Engineer: Our target is the cellobiose-specific IIB component of a Bacillaceae PTS system. The site is mostly helical and mixes charged side chains with nonpolar ones. How can a nanobody cover it without stranding charges away from water?

The target sequence is MKRILLACSAGMSTSMVVSKMKKAAETLGEEYYIYAIPEGAIEEELQAHHDEVVVIMLGPQVRFARRATEKRAAPYGIPVDVMDVRLYGTADGEKLLQKALQLAKQRQ

The starting nanobody is EVQLQESGGGLVQAGGSLRLSCAASGSISSALSMGWYRQAPGKQREVVAVIYRDGSTAYVDSVKGRFTISRDNAKNTVYLQMNSLKPEDTAVYYCNVLRPGRGVKFEWGKGTLVTVSS

The predicted pose of the binder on its target:
């Protein structure tokens, strides 16, 4: 039900990060829909699912879109952050999930 | 599928301006985003500018204030106005489009070379 929305750049794959974050969430016994979309699709995704999205995590390659994404997410109180480049590059699903959940709890 | 063709590249002196165009073979009115990327020799392709369906834009910091992305849906064309060009802007410039639908798909152009001399 609750959604953790990851966003990636054109031509980049985030599937390994998604897989590792899903595994970490299962270990914690928590139910999250963790998925990735292209950064340009975020507005359409929020129009459809903003009630369920609890956090948006941008890949390091789409850092340039942070402010635009924050502006789009602000009416819904959804926090936005950029994934750490080292955590993203090593697909550290546990630490990325921890950061996503910390942000989701901050409420905006 | 939509095919993309860039034009407007060339040689220009530092401080000069160029306007790049990217013509699409089909409608871009439903595109979720369109963007310009560049690749300098020996470097990875990097984002330059993106324009979203709602008309808002985002730029990499190194080009903010100098470059402007815009689109004309009636002409199926996206533009990059490049002012105050610097030698470090030398690269092959590519446009892309992100179209909605199952599997959300990127289409890429073939690129146009921009060379900025000092």
């Amino acid at each position: 039900m609750k959604r953790i929305l990851l966003a990636c750049s054109a031509g980049m794959s985030t599937s390994m990060v998604v897989s590792k974050m899903k595994k970490a969430a299962e270990t914690l016994g928590e139910e999250y829909y963790i998925y990735a979309i292209p950064e340009g699709a975020i507005e359409e995704e929020l129009q459809a699912h903003h009630d369920e999205v609890v956090v948006i995590m941008l890949g390091p390659q789409v850092r340039f879109a942070r402010r635009a994404t924050e502006k789009r997410a602000a009416p819904y109180g959804i926090p936005v952050d950029v994934m750490d480049v080292r955590l993203y590059g090593t697909a550290d699903g546990e630490k990325l999930l921890q950061k996503a959940l910390q942000l989701a709890k901050q409420r905006q | 599928e939509v095919q993309l063709q860039e034009s407007g590249g060339g040689l220009v002196q530092a401080g000069g301006s160029l306007r790049l165009s990217c013509a699409a073979s089909g409608s871009i009115s439903s595109a979720l985003s369109m963007g310009w990327y560049r690749q300098a020799p020996g470097k990875q392709r990097e984002v330059v500018a993106v324009i979203y369906r709602d008309g808002s834009t985002a730029y990499v910091d190194s080009v903010k204030g100098r470059f402007t992305i815009s689109r004309d849906n009636a002409k199926n064309t996206v533009y990059l106005q490049m002012n105050s060009l610097k030698p470090e802007d030398t690269a092959v410039y590519y446009c892309n489009v992100l179209r909605p639908g199952r599997g959300v798909k990127f289409e890429w152009g073939k690129g146009t070379l921009v060379t900025v001399s000092s």

Analyst: The structures and outcomes are all model predictions, so experiments might show something different. Numbering is sequential along each chain, with no antibody scheme. Each variant is compared with the parent, the best design so far, and the starting parent has no reliably modelled pose.

Engineer: What does Y52F do in the binder's CDR2?

Analyst: It comes out behind in the prediction. The swap removes a hydroxyl and keeps the ring, but neither version settles convincingly on the target, so contacts cannot explain the loss.

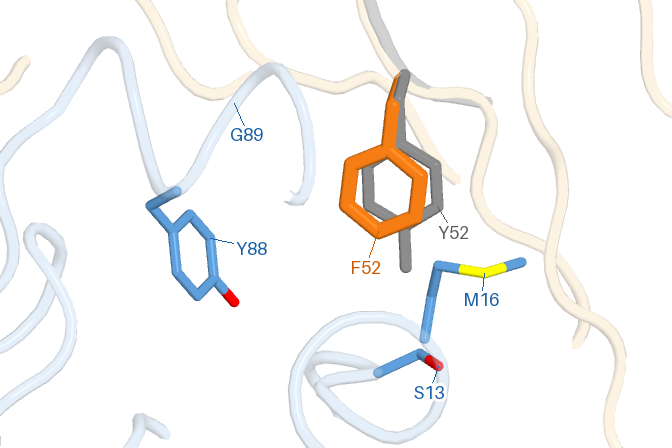
Y52F with the old binder laid onto the new pose, showing the old side chain in gray, the new in orange, and target S13, M16, Y88 and G89 in blue. Here and below, any dashes link polar atoms that lie close in one sampled model; only those that persist from model to model count as bonds in the text.

Engineer: And D54L, in the same loop?

Analyst: The prediction puts it behind the parent. A branched hydrocarbon replaces an acid, but the placement stays uncertain, leaving no contact to blame.

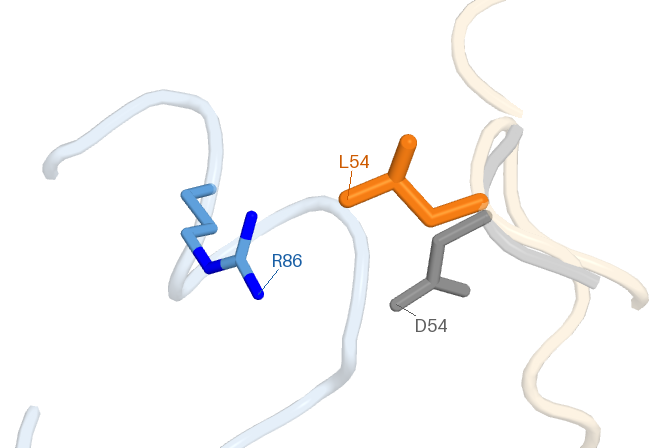
D54L and target R86, with the old binder laid onto the new pose.

Engineer: What about V50I, also in CDR2?

Analyst: That also comes out behind. Isoleucine adds one carbon, and without a trustworthy pose the cost is unexplained.

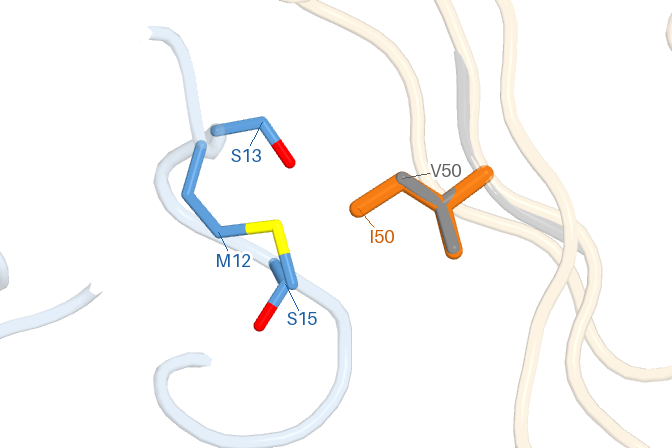
V50I and target M12, S13 and S15, with the old binder laid onto the new pose.

Engineer: How does Y59W fare, at the end of CDR2?

Analyst: It comes out ahead in the prediction and becomes the parent. A credible pose now appears, with W59 just grazing target F64. So faint a contact hardly explains the gain, and the larger ring may act indirectly through the binder's own shape.

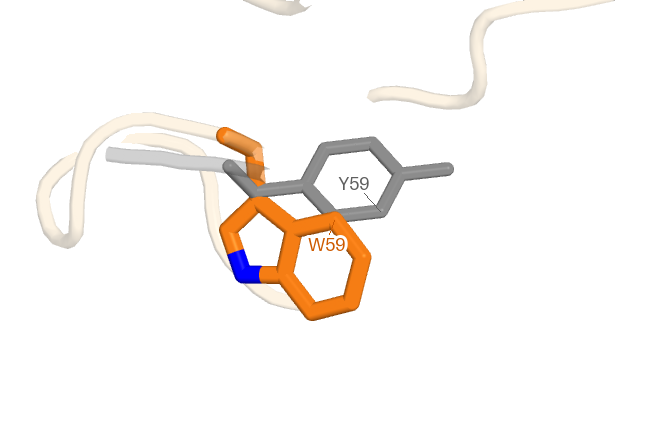
Y59W, with no target residue close enough to be drawn.

Engineer: What happens with L32E in CDR1?

Analyst: It falls far behind in the prediction. L32 rests against target A41 and E44, and with glutamate the pose becomes unreliable. The swap probably both sacrifices nonpolar packing and sets one acid against another.

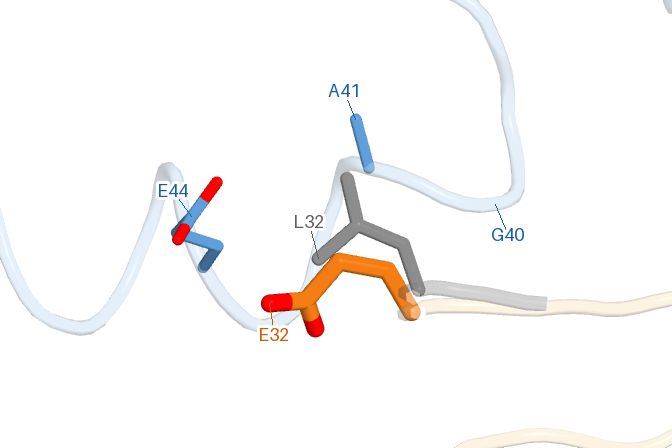
L32E and target G40, A41 and E44, with the variant laid onto the parent's pose.

Engineer: And L98S in CDR3?

Analyst: This variant comes out far behind, with no dependable pose. L98 covers target P38, G40 and A41, which form a low, largely nonpolar patch. Serine is presumably too short and polar to do that job.

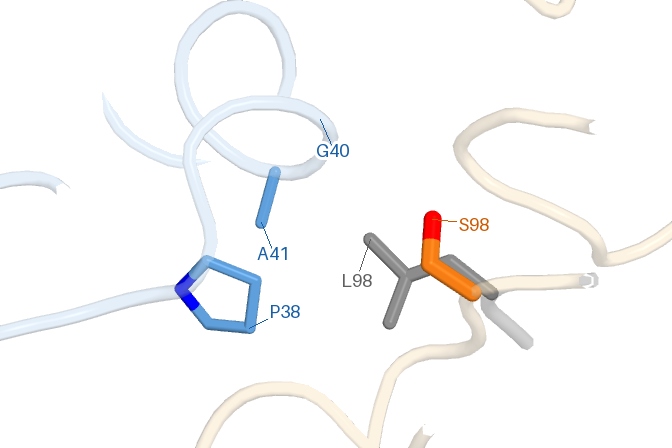
L98S and target P38, G40 and A41, with the variant laid onto the parent's pose.

Engineer: What does F106Y do, further along CDR3?

Analyst: The prediction puts it ahead, so it joins Y59W in the parent. The ring still lies against target A10 and P38, and tyrosine adds a hydrogen bond to the backbone of target G40. Glycine leaves its backbone accessible, which likely lets the new hydroxyl find a partner without disturbing the packing.

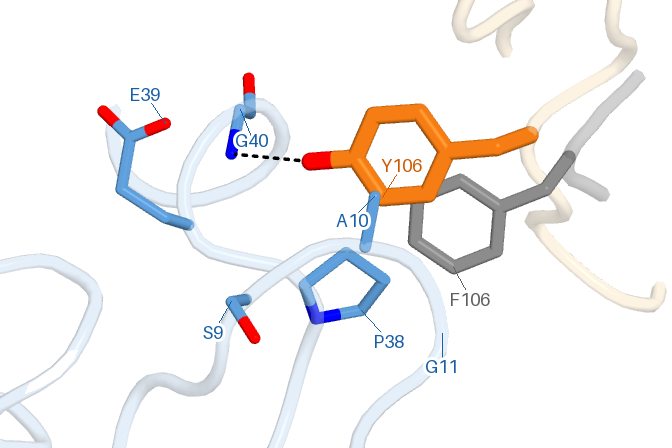
F106Y beside target S9, A10, G11, P38, E39 and G40.

Engineer: Back in CDR2, what about Y52R?

Analyst: It comes out far behind. Y52 hydrogen-bonds to target E39 and lies against both E39 and R72, whereas arginine gives no reliable pose. Its charge might suit E39 but could repel R72. Since phenylalanine also lost earlier, the ring and hydroxyl may both matter.

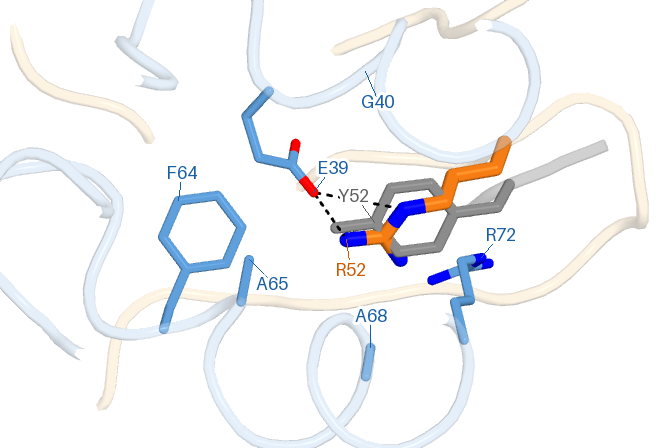
Y52R beside target E39, G40, F64, A65, A68 and R72.

Engineer: How does S33G do in CDR1?

Analyst: The prediction leaves it far behind. S33 only brushes target G40, while glycine keeps no steady contact, and the bond from binder Y106 to G40 disappears too. Removing the side chain may loosen the loop or leave a small gap.

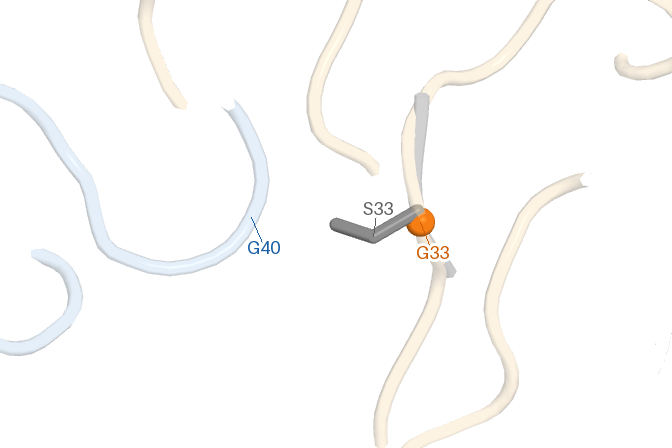
S33G beside target G40.

Engineer: And D54I in CDR2?

Analyst: It comes out about level, so the parent stays. D54 forms a salt bridge with target R72 but sits near the like charge of target E43. Isoleucine simply rests against R72, so losing the attraction may be offset by packing and relief from repulsion. Leucine lost here, but in a parent with no settled pose.

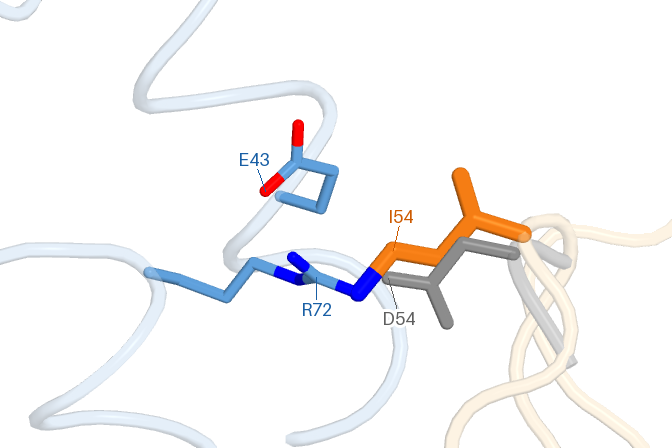
D54I beside target E43 and R72.

Engineer: What about its neighbour, R53Q?

Analyst: That lands far behind in the prediction. R53 only skims target E43, E44 and Q47, and glutamine makes no lasting contact. Such light touches hardly account for the loss, but a positive charge may attract the acids even at a distance.

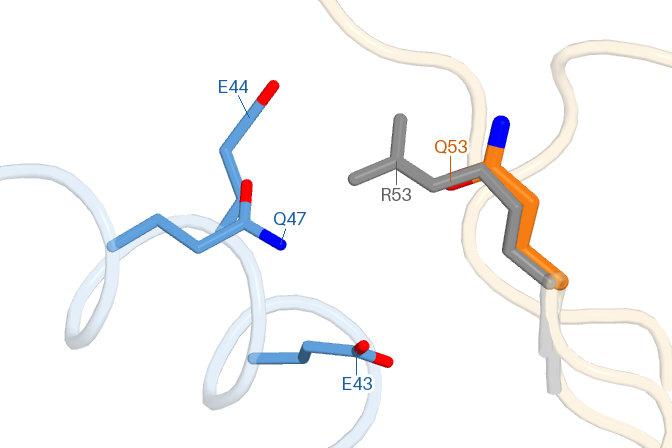
R53Q beside target E43, E44 and Q47.

Engineer: What does P100K do in CDR3?

Analyst: The prediction has it roughly even with the parent, and it is not kept. Lysine turns proline's faint contact with target E44 into a salt bridge, and binder D54 now rests against target E43. However, binder Y106 loses its bond to G40, so the gains and losses may cancel.

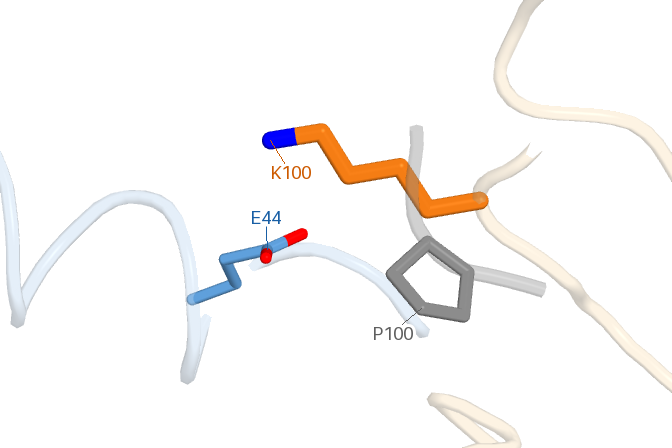
P100K beside target E44.

Engineer: And R53N in CDR2?

Analyst: It comes out far behind. Arginine's light contacts with target E43, E44 and Q47 give way to an uncertain pose. Both neutral amides lose heavily, suggesting that polarity cannot replace arginine's charge and reach.

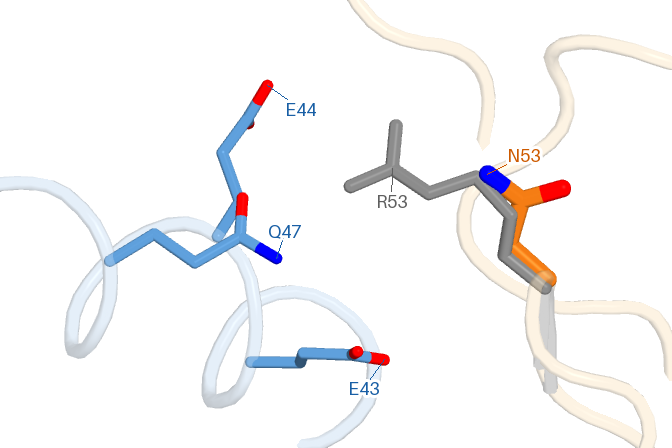
R53N beside target E43, E44 and Q47.

Engineer: How does A58L fare in that loop?

Analyst: Far behind the parent is where the prediction puts it. A58 fits against target F64, and with leucine no convincing pose remains. Leucine is chemically suited to an aromatic neighbour, so lack of room is the likelier problem.

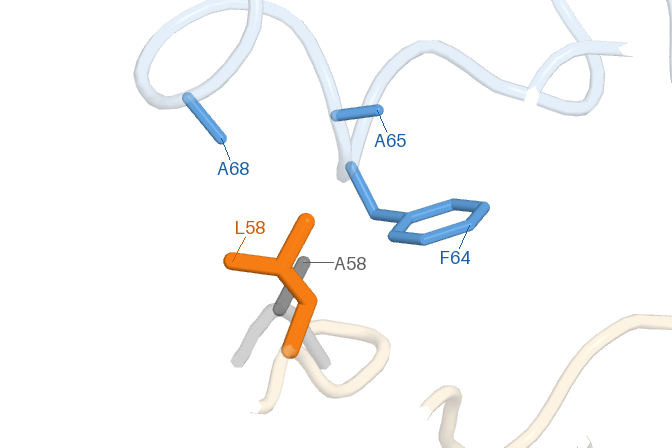
A58L beside target F64, A65 and A68.

Engineer: What happens with Y106E in CDR3?

Analyst: The variant comes out far behind. Glutamate keeps target A10 and bonds to the backbone of G11, but gives up P38 and the G40 bond. Binder V104 gains contact with target A41 as L98 loses it, and binder W108 meets G11. These rearranged contacts apparently cannot make up for tyrosine.

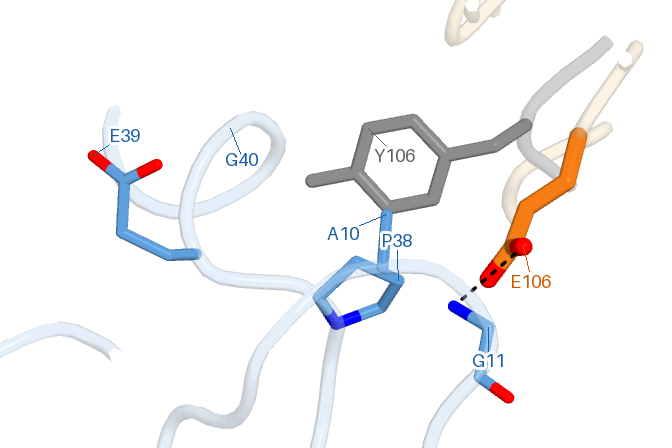
Y106E beside target A10, G11, P38, E39 and G40.

Engineer: And Y106S?

Analyst: It too is far behind in the prediction. Serine only grazes target A10 and G11, losing the P38 packing and the G40 bond. A hydroxyl seems of little use here without the ring to position it.

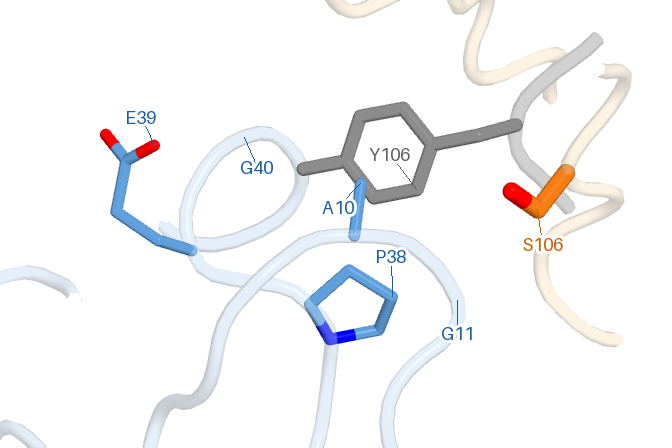
Y106S beside target A10, G11, P38, E39 and G40.

Engineer: What about Y106V?

Analyst: Valine comes out far behind as well. It scarcely reaches target A10, tyrosine's other contacts vanish, and binder L98 loses target A41. Taken together, the swaps here suggest that a broad aromatic ring matters most, with the hydroxyl as a bonus.

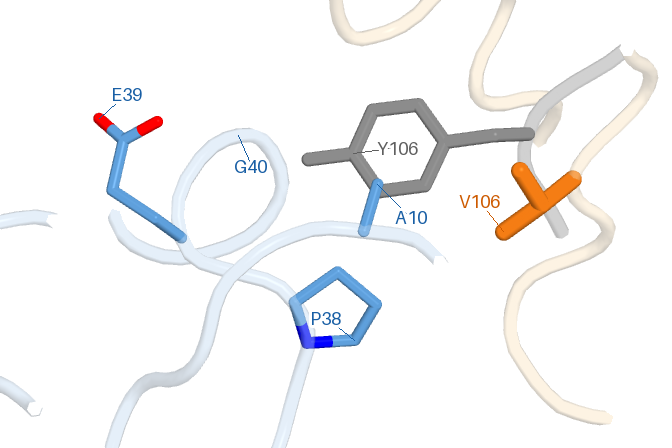
Y106V beside target A10, P38, E39 and G40.

Engineer: How does S56L do in CDR2?

Analyst: It comes out far ahead in the prediction and is carried into the parent. Serine's hydrogen bond to target R72 is replaced by leucine lying against A68 and K71. Binder Y52 also gains packing on target G40, and D54 no longer shows its unfavorable charge pairing with E43. Alanine and the carbon stem of lysine offer a nonpolar surface, and covering it plausibly outweighs the lost bond.

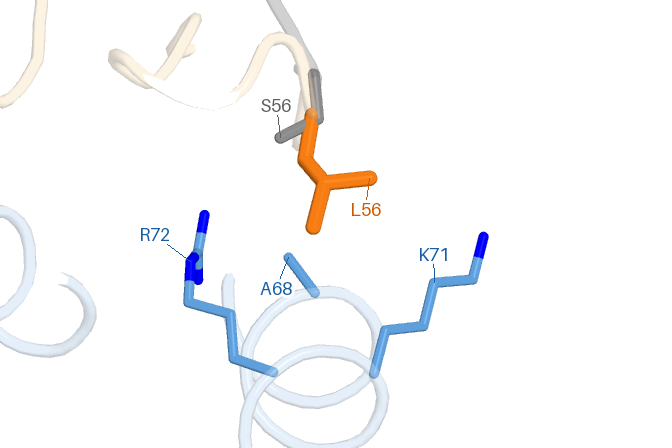
S56L beside target A68, K71 and R72.

Engineer: And S33A in CDR1?

Analyst: The prediction shows essentially a tie, so serine stays. Alanine brushes target G40 just as serine does, though binder L98 loses contact with target P38. Set beside glycine's loss in an earlier parent, this suggests that having a small side chain matters more than the hydroxyl.

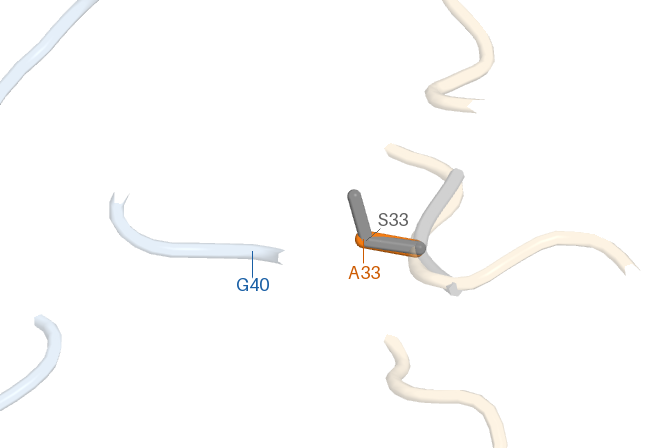
S33A beside target G40.

Engineer: Which design is best overall?

Analyst: The one carrying S56L, Y59W and F106Y. It comes out far ahead of the start in the prediction, with a confidently modelled interface.

Its sequence is EVQLQESGGGLVQAGGSLRLSCAASGSISSALSMGWYRQAPGKQREVVAVIYRDGLTAWVDSVKGRFTISRDNAKNTVYLQMNSLKPEDTAVYYCNVLRPGRGVKYEWGKGTLVTVSS

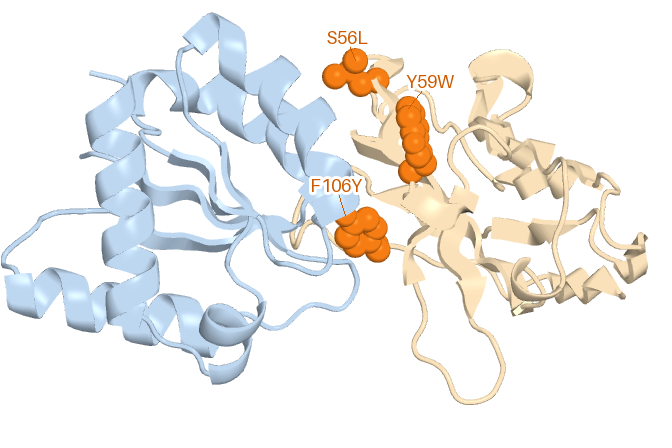
The whole final complex, with the target pale blue, the binder pale orange, and side chains that differ from the start as orange spheres.

Engineer: So what does this target want from a binder?

Analyst: The predictions favor nonpolar cover for the patch around target A10, P38, G40 and A41. Binder L32, L98 and V104 supply it, along with Y106, whose ring packs there while it bonds to the G40 backbone. Binder V47, V50 and the small A58 meet target F64, and L56 covers A68 and K71. Tryptophan is favored at binder position 59, although it has no clear target contact in the final model.

On the charged side, the predictions favor Y52 bonding to target E39, and R53, which forms a salt bridge with E43 in the final model. Binder D54 pairs with target R72, though isoleucine does about as well in the parent where it is tried. Position 33 accepts serine or alanine.

The swaps to avoid put an acid at binder position 32, glycine at 33, a neutral amide at 53 or extra bulk at 58, shrink L98, or replace either tyrosine at 52 or 106. An added salt bridge or hydrogen bond is not enough by itself, and the predictions favor side chains that fit while preserving the packing around them.